# Swapping side chains on a minibinder for a phage tail protein

The target was a putative phage tail protein from Weissella.

Target sequence: MAFTFNAEDIAMGAKGLGYAGKYNVMISDIRDAKQTKNGWDMRTIQFEVQDGSEKGATIMHNFMDDSQTTSGRPFRYREINAMLAATGGNFVGVTIDISNDEFMNKLKQAKFAVEVNEFEKSVDNDGKLHFNPRISGFGKVMPASEPDLNSPRPSANNAQANDPFTGAQPVSDKEMNDIFGPNNASDPFA

Starting minibinder: SDPNYRDLAVFDEVGEFRGVVPVRRADSGALPTLDRLREDFPDVDWVTVIFLEDGRADRLRFDLDN

The predicted pose of the binder on its target:
């Protein structure tokens, strides 16, 4: 008897995160340097949850160096600074260059906490919805990961998947500032 | 405003506002196509599309590089 291949039954593959919350993570992979169409250096970094019920789950995040942008106010490079601060390393006076493999490889296996405040809805090339963890902050390692069991990952098989507001939530003042406040310099944890 | 359309705010990879895409309200939903987004935002690798209605917000990411 043969079996049918099922991507959800991969024993050795990456585990998806089941809940929003705060997680102790380790940098488990750093993808190749790339440049966006706007010329910003970019790195996709994979984080792996280290403890608790979500141990082994992976979270991806795109870091961009927009520090030299001339179109508006640079903001996204501050996520790089937040991650570096969370490692506990001393980066005072260090020039940060995320396109530099020697620098980035030193960050592999660094441990810290991340906050996942929601799952970001995305549409793939086939028009299907995906729900990916969205990191809202970086912090120092906690005694234990803190999954928010009231904030489960939404199902992609929702019968109203063609409605962009399936699962929409009331908007807090903090979320409005995160969405529409580019001059808000607040640390995601502050 | 046209009650048969809703405006979706479009933000680039770094969260900068790039424009509005009107989409038709329909029983089957109102998502812009990737082809339309690629045409409207040819210099952007991905966008976050944000919709606000009745004090509710949601966002939807479209990857435009192919």

Every structure and every change in binding described here was predicted, not measured.

## 1. R18D and D65Q

The binder's R18, on strand 2, only grazed target N38, while its loop residue D65 formed a salt bridge with target K34. As I read the prediction, this pair was a loss for binding. The mutant could not be placed reliably on the target. Removing the charge that paired with K34 may have hurt, and the starting design remained the incumbent.

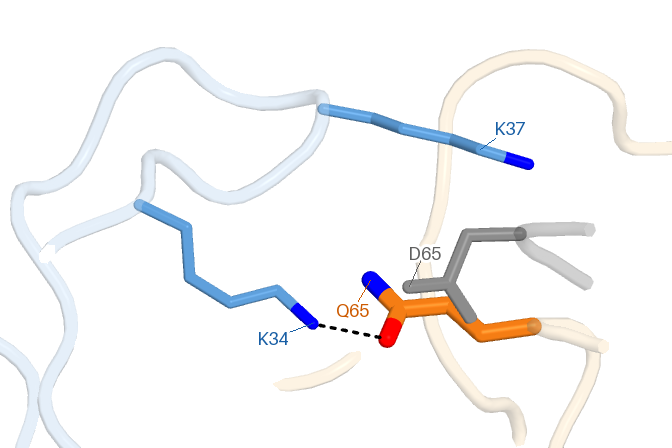
D65Q near target K34 and K37, with the old side chain gray, the new one orange and target residues blue. Throughout, dashed lines are the polar contacts of just the one model drawn; the discussion ignores those that don't recur across predictions.

## 2. E13K and R59Q

Loop residue E13 hydrogen-bonded to target N38 and R76 and lay against M64. R59, on strand 4, paired with target E118 but sat near the like-charged R134. This mutant led to a predicted affinity loss. Its position was uncertain, leaving no new contacts to explain why.

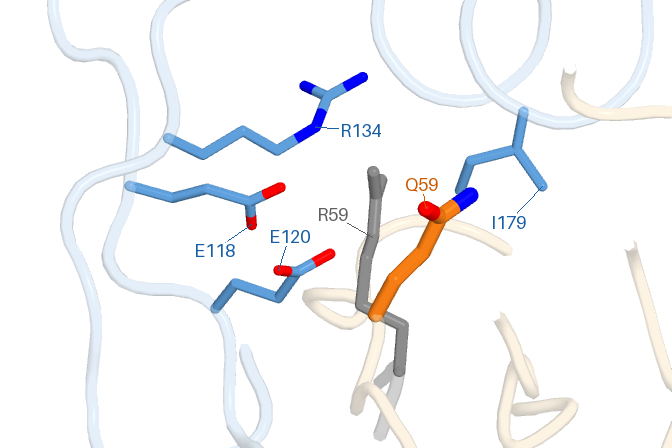
R59Q laid onto the incumbent's pose, near target E118, E120 and R134.

## 3. D45E and D65R

Loop residue D45 rested on target T36 and K37, hydrogen-bonding to the latter's backbone, while D65 paired with target K34. Modeled together, the swaps appeared to impair binding. No dependable arrangement emerged, though an arginine near those lysines would plausibly be repelled.

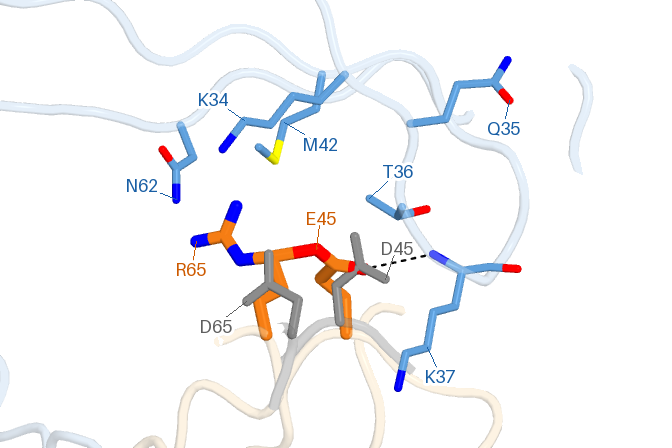
D45E and D65R with target K34, T36 and K37.

## 4. F51M and R59Y

F51, on strand 3, leaned on target F165, and R59 bridged to target E118. The predicted binding verdict was unfavorable. The complex was poorly defined, and losing either an aromatic contact or a charge pair could have been responsible.

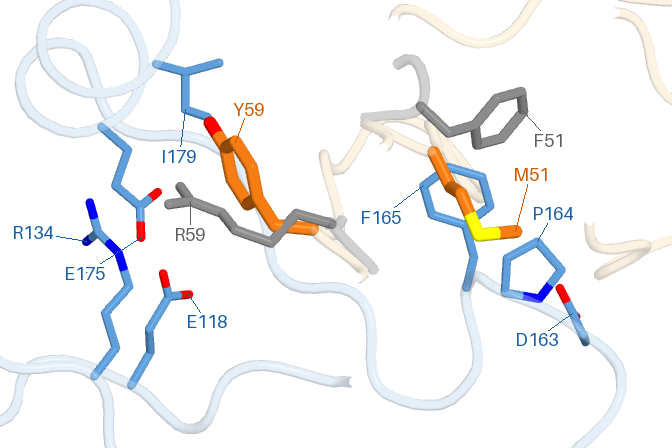
F51M and R59Y overlaid on the incumbent's pose, with target F165, E118 and R134.

## 5. D12Y and R59E

Loop residue D12 just brushed target W40, while R59 had its salt bridge to target E118. To my eye, the computed result was a loss for binding. The mutant found no convincing placement. Glutamine, tyrosine and glutamate had now all replaced R59 in losing mutants, hinting that its positive charge mattered, although none was tested alone.

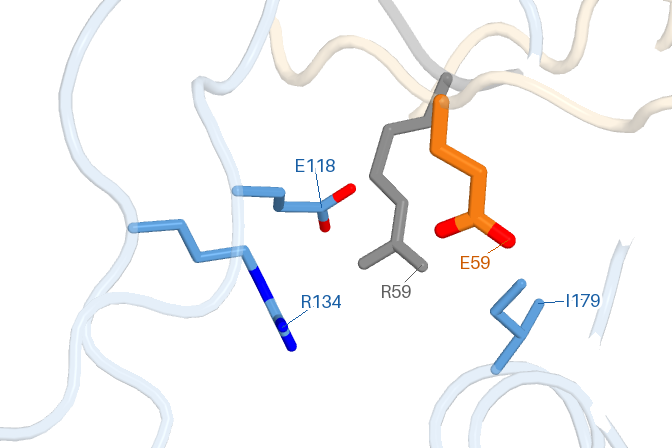
R59E superimposed on the incumbent's pose, beside target E118, R134 and I179.

## 6. L31S and G55L

L31, in the helix, touched target P164, whereas loop residue G55 had no lasting contact. The result was a drop in predicted affinity. With no trustworthy structure, the reasons are guesses: serine offers less hydrophobic surface, and replacing glycine can strain a turn.

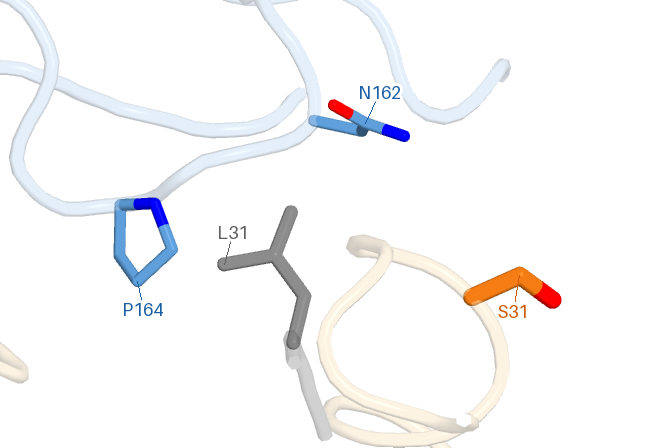
L31S set onto the incumbent's pose, near target N162 and P164.

## 7. L34M and F62L

The helix's L34 sat against target N125, and F62, on strand 4, against target V123. In the model, these swaps appeared to enhance binding greatly, and the mutant became the incumbent.

M34 reached both V123 and N125, while L62 kept its hold on V123. Elsewhere, binder R6, F11 and A30 picked up target F165, I179 and P164, respectively, although D58 lost a salt bridge to target K121. A smaller residue beside a more flexible one may have let the binder settle better around V123, but neither swap can take sole credit.

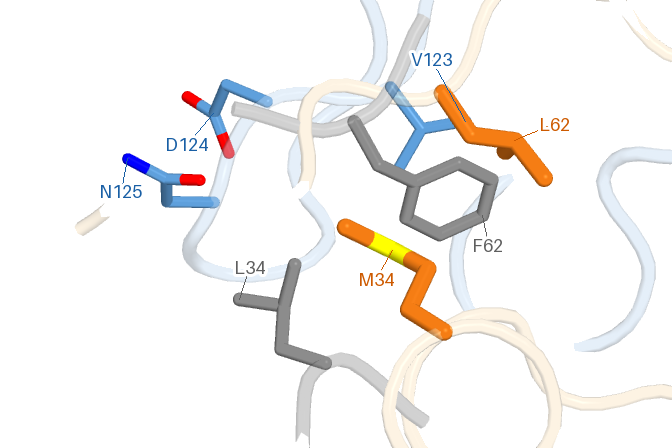
L34M and F62L beside target V123, D124 and N125.

## 8. V14A and D58Y

Loop residue V14 nestled among target W40, M64 and D66, and D58, on strand 4, lay along target A168 and Q169. Here the computed verdict on binding was strongly unfavorable. The mutant had no reliable docking position. Alanine may have left the hydrophobic patch underfilled, though the tyrosine could also have contributed.

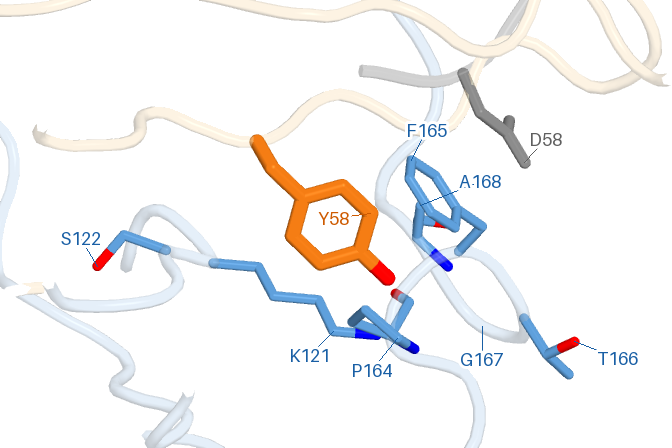
D58Y laid onto the incumbent's pose, near target K121, F165 and A168.

## 9. M34N and R38T

M34 covered target V123 and N125, and its helix neighbor R38 hydrogen-bonded to the backbone of N125. I read this as a predicted loss for binding. Neither new residue kept a steady contact, and the binder shifted, losing the bond from E13 to target N38. The shorter polar side chains probably could not reach the target from the helix.

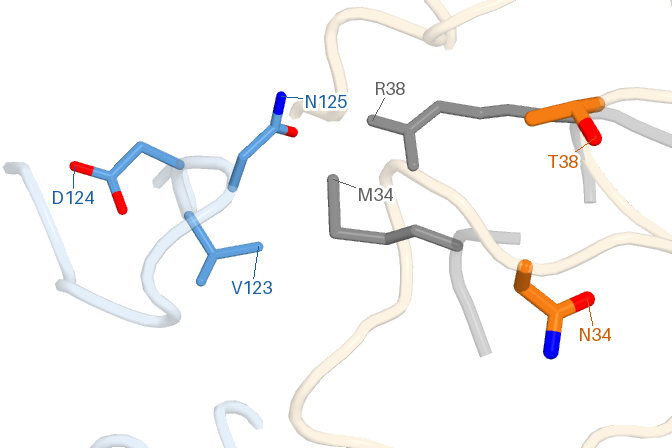
M34N and R38T with target V123, D124 and N125.

## 10. D58F and D65S

D58 touched target A168 and Q169. D65 now paired with target K37 and made a backbone hydrogen bond to target N125. The mutant brought a predicted affinity gain and took over as the incumbent.

F58 extended the contact to target P170, plausibly because an aromatic ring sits well against proline. S65 kept the backbone bond without the salt bridge. Binder A9 and F17 gained target F189 and P188, while R59 let go of target E118, so that particular pairing seemed dispensable.

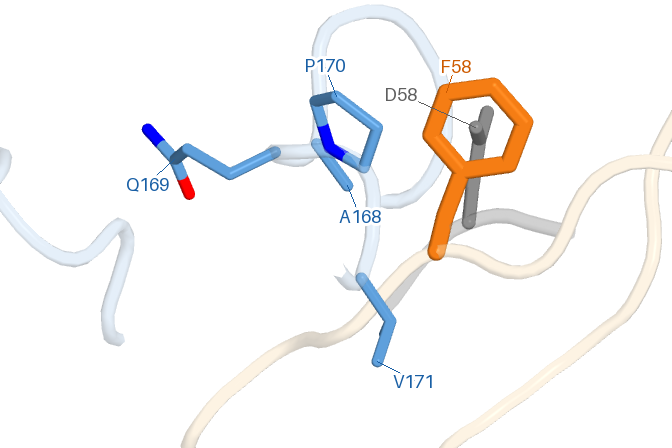
D58F alongside target A168, Q169, P170 and V171.

## 11. V21A and M34L

V21, on strand 2, made no consistent contact, and M34 lay on target V123 and N125. When modeled, the pair appeared to enhance binding, and both swaps were carried forward.

A21 still had no steady partner, and the restored leucine touched the same residues as methionine. Binder D12 gained a hydrogen bond to target W40, and L60 met target V123. Methionine was evidently not essential, but the swapped residues' own contacts did not explain the improvement.

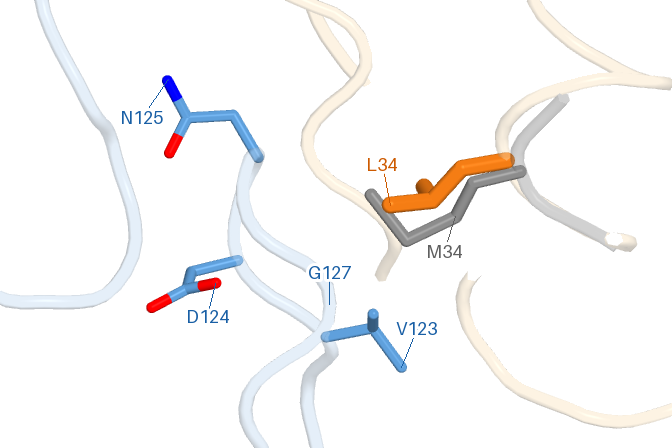
M34L near target V123, N125 and G127.

## 12. F17W and T33I

Loop residue F17 rested on target P188, and the helix's T33 on target F165. The predicted binding verdict was neutral, so the incumbent stayed. Both replacements kept the same partners, suggesting that these sites tolerated extra bulk without rewarding it.

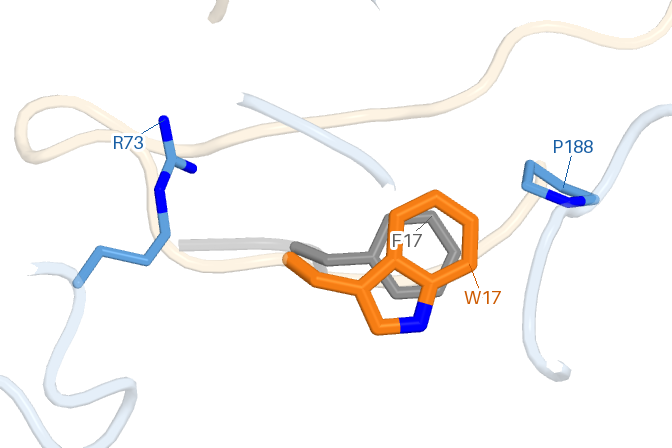
F17W with target R73 and P188.

## 13. E13R and F58W

E13 lay against target T36 and W40 and hydrogen-bonded to N38, while F58 covered target A168 through P170. As I see it, the prediction was a large loss for binding.

W58 kept the same partners. R13, however, gave up the glutamate's contacts, touched target M64 and came close to the positively charged target R76. Neighboring binder D12 also lost its bond to W40. Repulsion and a disturbed loop seem the likelier explanation, though the tryptophan cannot be cleared.

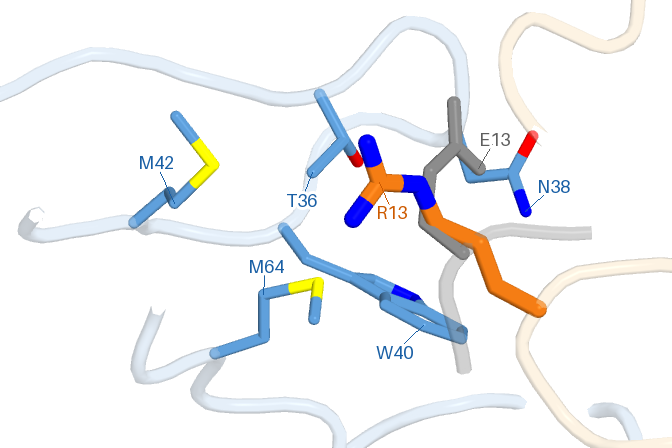
E13R among target T36, N38, W40 and M64.

## 14. A9W and F58V

A9, on strand 1, touched target F189, and F58 lay along target A168 through P170. This mutant came out at about parity in predicted affinity and was not kept. V58 held the same contacts, while W9 added target P188 as binder F17 lost it. Position 58 may not need a ring, unless the tryptophan offset a cost.

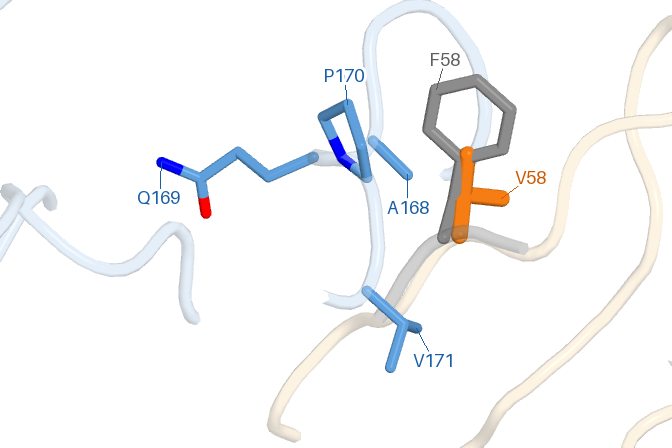
F58V beside target A168, Q169 and P170.

## 15. E13L and S65D

E13 engaged target T36, N38 and W40. S65 hydrogen-bonded to the backbone of target F3 and, through its own backbone, to target N125. The modeled swaps appeared to impair binding.

D65 traded the F3 bond for a salt bridge with target K34, and L13 touched target M64 instead of the glutamate's partners. Leucine is uncharged, so lost polar contacts may explain the results at position 13 better than repulsion alone.

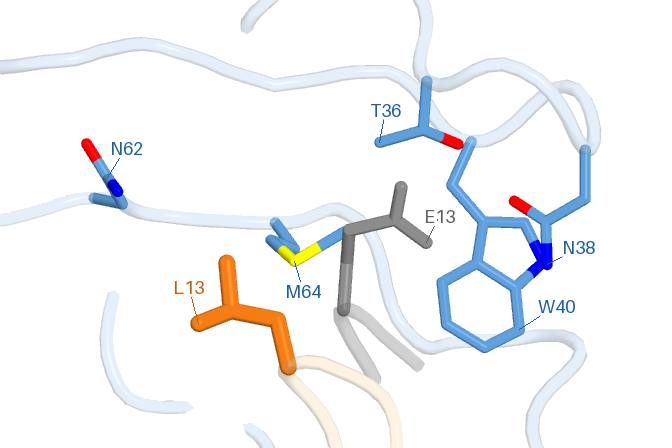
E13L among target T36, N38, W40 and M64.

## 16. L60F and S65N

L60, on strand 4, sat between target K121, V123, P164 and F165, while S65 bonded to target F3 and N125. For this pair, the computed binding verdict was strongly unfavorable. F60 lost V123, N65 lost F3, and binder D45 lost a salt bridge to target K37. A rigid ring may have fitted leucine's niche poorly, although the asparagine could share the blame.

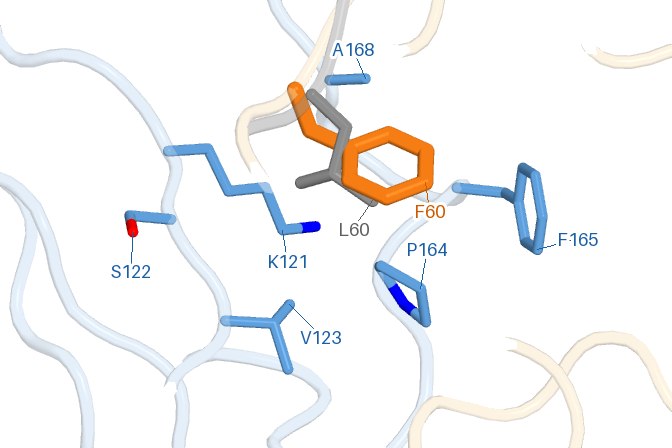
L60F amid target K121, V123, P164 and F165.

## What this target wants from a binder

The best design was mutant 11, which differed from the start by V21A, D58F, F62L and D65S. It was predicted to bind far better, with a confidently modeled interface.

Final sequence: SDPNYRDLAVFDEVGEFRGVAPVRRADSGALPTLDRLREDFPDVDWVTVIFLEDGRAFRLRLDLSN

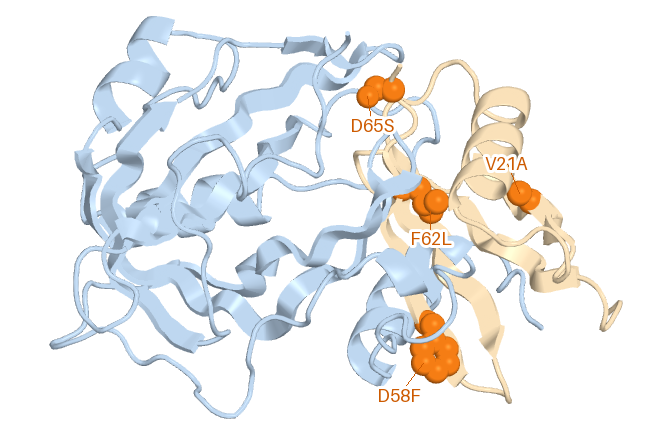
The final complex, with the target pale blue, the binder pale orange and side chains that differ from the start as orange spheres.

Because swaps came in pairs, preferences at single positions remain inferences. The predictions favored a binder whose strand 4 made backbone hydrogen bonds with two target stretches, K121 to V123 and Q169 to V171. Along that strand, they favored a hydrophobic residue at 58 against target P170, and arginine at 59, which ended up paired with target E120 and E175. Leucines at 60 and 62 gathered around target V123, joined by leucine or methionine at 34.

In the binder's loops, they favored glutamate at 13 for target N38, valine at 14 for target W40 and M64, aspartate at 45 for target K37, and serine at 65 for the backbone of target F3.

The changes to avoid, going by these predictions, were replacing E13 or R59, shrinking V14, putting short polar residues at 34 and 38, and enlarging L60 to phenylalanine.